# Editing a Nanobody Against a Cupin Type-2 Domain-Containing Protein

One glutamate stood out on a helix of the target, a cupin type-2 domain-containing protein from Dikarya. In the starting model, the nanobody surrounded it with an arginine, a threonine and several aromatic rings. Every structure and binding outcome described here came from computation, and none was measured.

Target sequence: MSFPHQPNTEPPKDMAVFKNLAGVASLSDKFRRVLWTGRNSQLVVMTIPVGGEIGEEIHTVDQHLLFLSGSAEAIVNGKTDRVGPGDIVIVPAGAQHNFINKGETPLILSTVYAPAEHKETTVHESLEEGERLEEEGKDEPPSWAQDLHKKA

Starting nanobody: QVKLEESGGGSVQAGGSLRLSCAASGHTDNIVRMGWFRQVPGKEREGVARIFIDTGSTWYADSVRDRFTISQDNAKNTVYLQMNSLKLEDTAIYYCTLRLIEYGDRITSKYVWGQGTQVTVSS

Computed backbone of the complex, before any changes:
Amino acid sequence: MSFPHQPNTEPPKDMAVFKNLAGVASLSDKFRRVLWTGRNSQLVVMTIPVGGEIGEEIHTVDQHLLFLSGSAEAIVNGKTDRVGPGDIVIVPAGAQHNFINKGETPLILSTVYAPAEHKETTVHESLEEGERLEEEGKDEPPSWAQDLHKKA
Amino acid sequence: QVKLEESGGGSVQAGGSLRLSCAASGHTDNIVRMGWFRQVPGKEREGVARIFIDTGSTWYADSVRDRFTISQDNAKNTVYLQMNSLKLEDTAIYYCTLRLIEYGDRITSKYVWGQGTQVTVSS
């Protein structure tokens, strides 16, 4: 039905708990949904349809991808590995990467960016929508969640 | 410090072909991706095609797959969009875009947009 969590829009000061994260992530049918944004990191869940991919990309931040359901081919700087539930892939800032759903079910993962990559309220319906919004500058994290040294 | 210049737009009859060019100038060493978006006035921009410069990996929107081909000439920092079997619904302003990644003291990125070039397909 509806997704049970709303993302924070202000700097968090208290503990946040996402019980049964794998179950919660499976309720989202969106390509990307931000769950929580802090000053130094951001928690996101993603669902990649069968035959789909996260998309070839380079981030300026570190990304941890914890796979919850399904299977994927991870490609980071040309090196490949097959991953599934319980596996984590760490992509350092500047590395070219993609993750391709090689299974017959939706690929479901949680991911942490450090620092934040996306706007604190982001929900992307598809890879194509996400790419458009990013290139149009409509997916920037809030000022309080950006690398503070970037401005100095 | 990086600028894009599109060329090759114009008018063509349905079924015809056009080739768009987009040349990057300035400090171009850190370009990681170039591509094309299009926009019909009053509608959202739509991604058309893109190419990652180092790998040659390409992506195409479903609406143009098998009709459009993106390619690159790295010696000239230029990408091309060969548009074949053009349809009335391909009429739009076509924008070249690129993404830079700079690997200085910290890693940063920037998106750059061209001014756009009109493509008009008539019956």

With each chain numbered sequentially, rather than by an antibody scheme, that glutamate was E135. It shared an acidic helical surface with the target's E131, E134 and E136. Target loops supplied the rest of the site, including the stretch from E56 to T60 and the nearby A93, G94 and Q96. Each design was made by editing the running best, initially the starting nanobody, and was compared with it.

## Design 1: Position 99

The edit R to I at position 99, in CDR3, made the modelled interaction much weaker. The binder's R99 had formed a salt bridge with target E57 and a hydrogen bond to the backbone of target I58. An isoleucine side chain can do neither, which probably explained why the variant could not be placed reliably on the target.

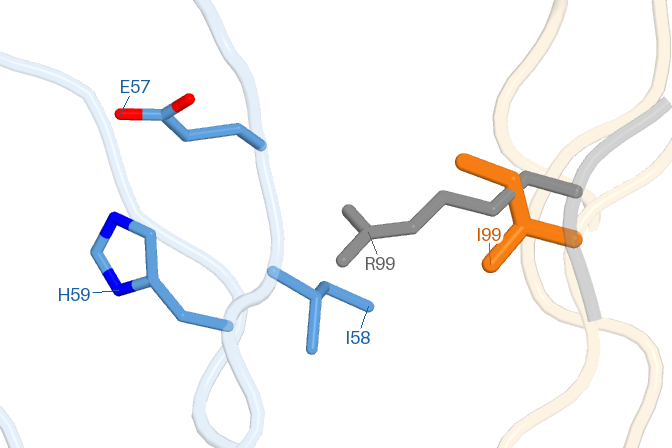
R to I at position 99 is shown near target E57, I58 and H59, with the old side chain in gray, the new one in orange and target residues in blue. Dashes in these pictures mark polar contacts in a single prediction; the discussion ignores those that don't recur across predictions.

## Design 2: Positions 52, 57 and 109

Together, F to Y at position 52, S to D at position 57 and S to G at position 109 sharply decreased predicted affinity. In CDR2, F52 had rested against target E56 and E57, while S57 had hydrogen-bonded to E56. S109 in CDR3 had only grazed target T60.

No dependable model of the complex emerged. An aspartate beside E56 may have replaced a hydrogen bond with charge repulsion, but the effects of the edits could not be separated.

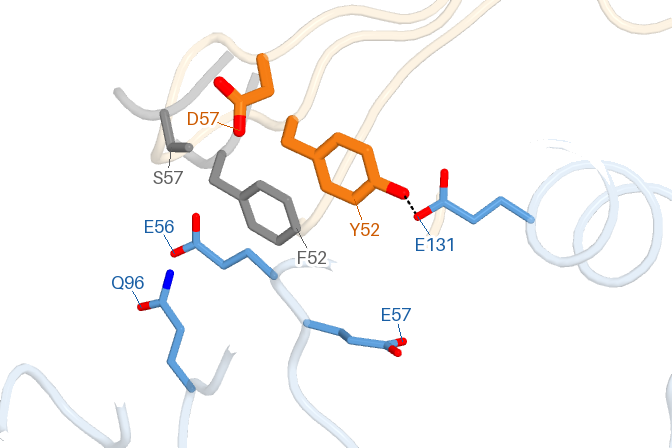
F to Y at position 52 and S to D at position 57 appear with target E56, E57, Q96 and E131.

## Design 3: Position 33

The calculation strongly disfavored R to I at position 33. This CDR1 arginine had formed salt bridges with target E57, E131 and E135, linking the loop and helix portions of the site. With isoleucine, the binding arrangement became uncertain, plausibly because the clustered carboxylates had lost a compensating positive charge.

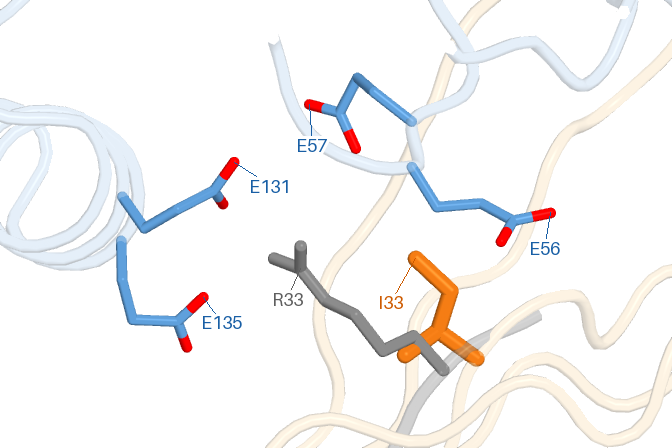
R to I at position 33 is drawn with target E56, E57, E131 and E135.

## Design 4: Position 106

Predicted affinity was essentially unchanged by R to N at position 106. In CDR3, R106 had lain against target K150, whereas the asparagine met target H149. Binder F52 also gained contact with target I58. The arginine appeared dispensable, but replacing it offered no clear advantage, and the edit was not kept.

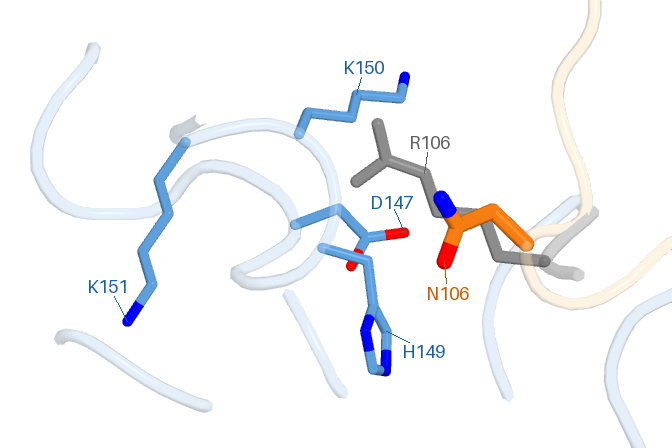
R to N at position 106 is shown beside target D147, H149, K150 and K151.

## Design 5: Position 33

With R to P at position 33, the nanobody was predicted to bind far worse. Proline could not replace the salt bridges to target E57, E131 and E135, and no reliable arrangement was found. It might also have strained the backbone, although the similar result with isoleucine made loss of the arginine the simpler explanation.

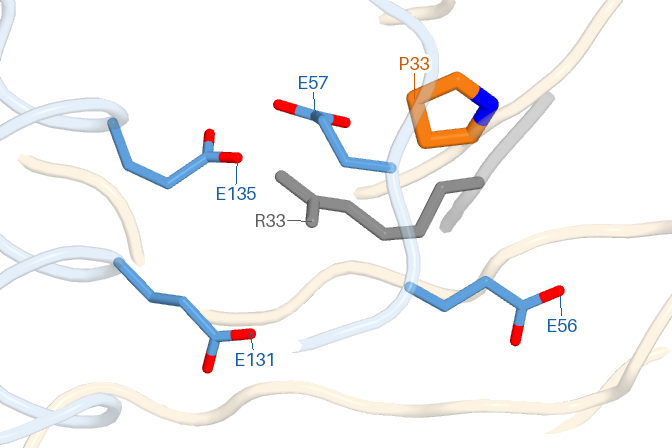
R to P at position 33 appears among target E56, E57, E131 and E135.

## Design 6: Position 111

The edit Y to L at position 111 was predicted to destabilize the complex. The CDR3 tyrosine had covered target E134 and E135, but leucine held no consistent contact. The nanobody shifted, gaining a hydrogen bond from its T55 to target E56 while losing the salt bridge from its E44 to target R132. A broad ring seemed to reach the helix better than a shorter, branched side chain.

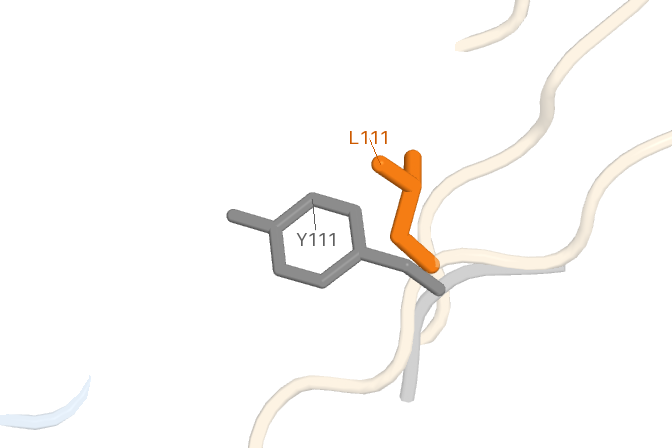
Y to L at position 111 is shown with the old binder laid onto the new pose and no target residue close enough to draw.

## Design 7: Position 50

A large decrease in predicted affinity followed R to I at position 50. This CDR2 arginine had pressed against target E131, and the variant had no trustworthy placement. A long, positive side chain probably suited the acidic helix better than a compact hydrocarbon.

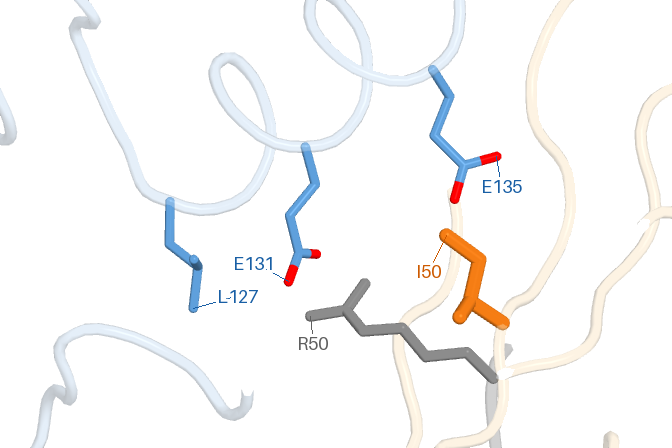
R to I at position 50 is drawn with target L127, E131 and E135.

## Design 8: Position 106

The edit R to Y at position 106 left the modelled interaction about as strong as before. Tyrosine lay against target L148 and A152 instead of K150. Binder F52 and T108 also gained contacts with target I58 and H149, respectively. As with asparagine, rearranging contacts along the target's tail seemed to matter little, and the starting nanobody remained the running best.

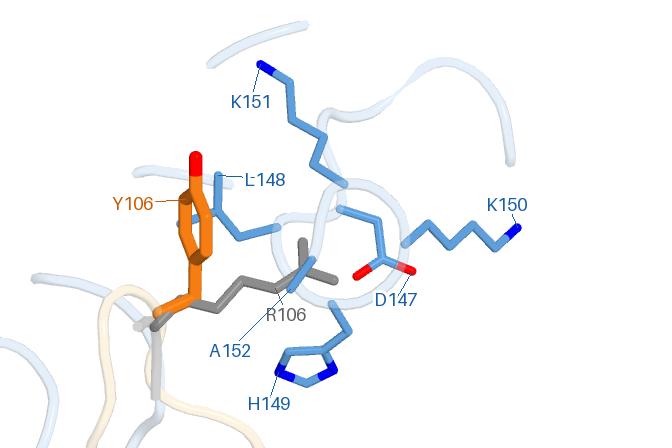
R to Y at position 106 appears alongside the target stretch from D147 to A152.

## Design 9: Position 101

Predicted affinity increased with I to L at position 101, and this design became the running best. The CDR3 isoleucine had contacted target I58, whereas leucine extended across I58, H59 and T60. The two side chains are the same size, but leucine branches farther from the backbone, which may have fitted this loop better.

The nanobody also shifted. Its F52, T55 and T97 gained packing against target I58, Q96 and E135, respectively, while some contacts disappeared, including that of its W59 with target E128.

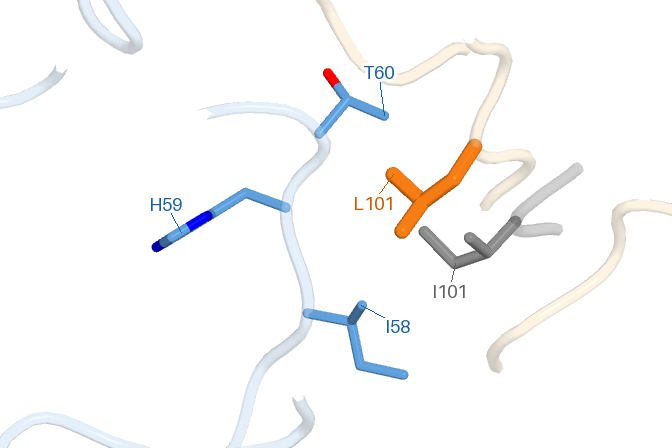
I to L at position 101 is shown against target I58, H59 and T60.

## Design 10: Position 97

The modelled interaction became much weaker after T to Y at position 97. Both residues hydrogen-bonded to target E135 and packed against it, so the local contacts did not explain the result. Elsewhere, the nanobody moved, losing the salt bridge from its R45 to target E136 and the packing of its T55 against target Q96. The larger ring may have kept its own partner at the expense of the surrounding fit.

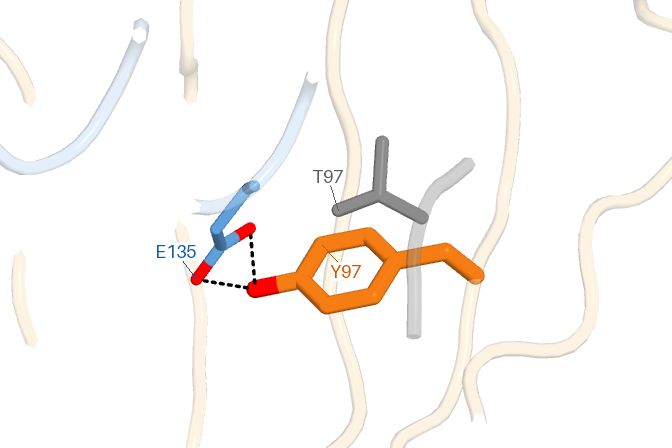
T to Y at position 97 is drawn beside target E135.

## Design 11: Position 50

The edit R to N at position 50 was heavily disfavored by the calculation. In the running best, R50 formed a salt bridge with target E131, but asparagine found no lasting partner. The bridge between binder R45 and target E136 also disappeared. Taken with the isoleucine result, this suggested that the position needed reach and positive charge, for which polarity alone was no substitute.

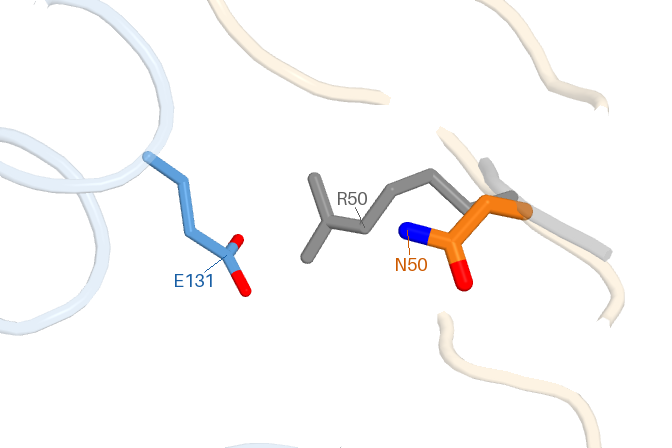
R to N at position 50 appears with target E131.

## Design 12: Positions 105, 106 and 110

A design combining D to E at position 105, R to P at position 106 and K to Y at position 110 was predicted to bind worse. Binder positions 105 and 110 had no persistent target contact before or after, and position 106 only brushed the target. The nanobody shifted and lost the packing its F52, T55 and T97 had gained in Design 9. An indirect effect on CDR3 shape was possible, but no single edit could be blamed.

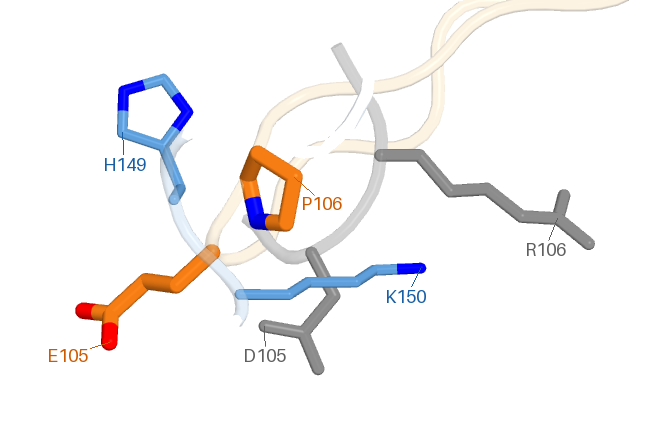
R to P at position 106 and D to E at position 105 are shown with target H149 and K150, with the old binder laid onto the new pose.

## Design 13: Position 99

The calculation favored R to K at position 99, which joined L101 in the running best. The arginine had by now paired with target E117 instead of E57. Lysine restored the E57 salt bridge and kept the hydrogen bond to the backbone of target I58.

Binder R45 and I107 gained packing against target E136 and T60, respectively, although binder L101 lost contact with target I58 and H59. Unlike isoleucine, lysine preserved charge and hydrogen bonding, and its shorter reach may have suited E57.

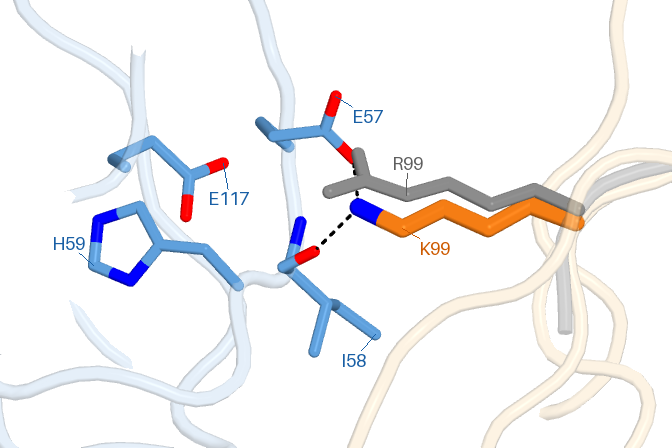
R to K at position 99 is drawn with target E57, I58, H59 and E117.

## Design 14: Positions 106, 107 and 110

The combination of R to P at position 106, I to K at position 107 and K to Y at position 110 was predicted to stabilize the complex, and all three edits were carried forward. Binder P106 settled against target Q146, which arginine had only skimmed. K107 gave up the isoleucine's packing and backbone hydrogen bond with target T60, while Y110 had no regular target partner. Binder L101 regained target I58, and binder Y103 met T60.

Proline may have helped organize CDR3. However, P106 and Y110 had also appeared in the disfavored Design 12, so any benefit from them could not be separated from the neighboring sequence.

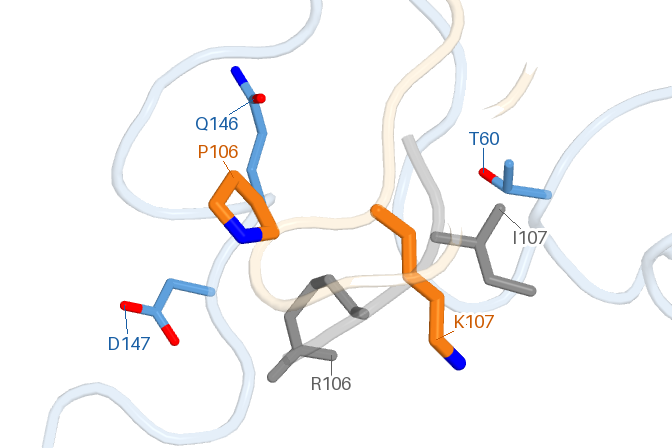
R to P at position 106 and I to K at position 107 appear with target T60, Q146 and D147.

## Design 15: Positions 50, 55 and 102

The edits R to I at position 50, T to I at position 55 and E to V at position 102 greatly decreased predicted affinity. They removed the side chains that formed a salt bridge with target E131, hydrogen-bonded to target Q96 and lightly touched target T60, respectively. The complex could no longer be modelled with confidence. Losing R50 was a likely cause, given Design 7, though the other edits may have contributed.

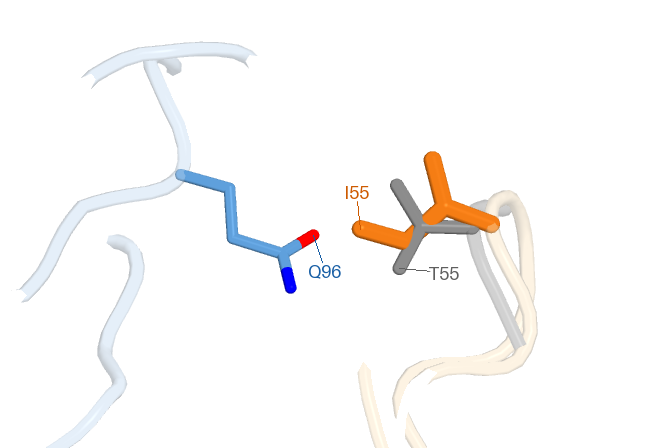
T to I at position 55 is shown near target Q96, with the variant laid onto the earlier design's pose.

## Design 16: Positions 98, 103 and 105

With L to H at position 98, Y to F at position 103 and D to K at position 105, the modelled interaction got weaker. Binder H98 lost a marginal contact with target E135, F103 reached target A93 as well as T60, and K105 removed a negative charge near target D147.

Binder K107 gained salt bridges with target E117 and E134, but binder R45 lost its bridge to target E136, and binder T97 lost its hold on E135. Those losses may have outweighed the gains, although the responsible edit was not isolated.

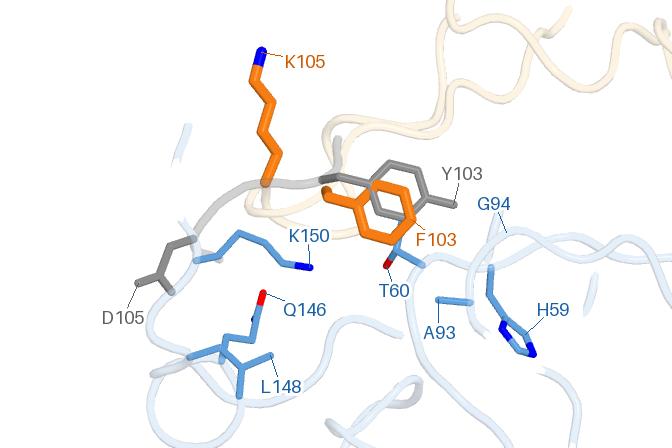
Y to F at position 103 and D to K at position 105 are drawn with target H59, T60, A93, G94, Q146, L148 and K150.

## What the predictions favored

Design 14 was the best overall, with a confidently modelled interface, and was predicted to bind far better than the start. It carried K99, L101, P106, K107 and Y110, all in CDR3.

Final nanobody: QVKLEESGGGSVQAGGSLRLSCAASGHTDNIVRMGWFRQVPGKEREGVARIFIDTGSTWYADSVRDRFTISQDNAKNTVYLQMNSLKLEDTAIYYCTLKLLEYGDPKTSYYVWGQGTQVTVSS

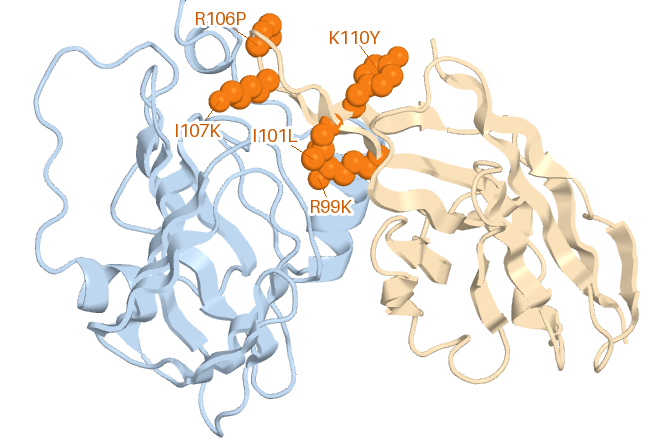
The final complex is shown with the target in pale blue, the binder in pale orange and the side chains that differ from the start as orange spheres.

Above all, the predictions favored long, positive side chains facing the target's glutamates: binder R33 at E135, R50 at E131 and K99 at E57. Around target E135, they preferred a small threonine at binder position 97 and an aromatic ring at 111. Framework residues F37, R45 and W113 also met the helix, but were never edited.

On the loop side, the calculations favored leucine at binder position 101 against target I58 to T60, alongside the retained CDR2 residues F52, T55 and S57. Binder position 106 tolerated varied chemistry. The edits to avoid, by these predictions, were uncharged replacements at 33, 50 or 99, a bulky ring at 97, loss of the ring at 111 and, less certainly, an acidic side chain beside target E56.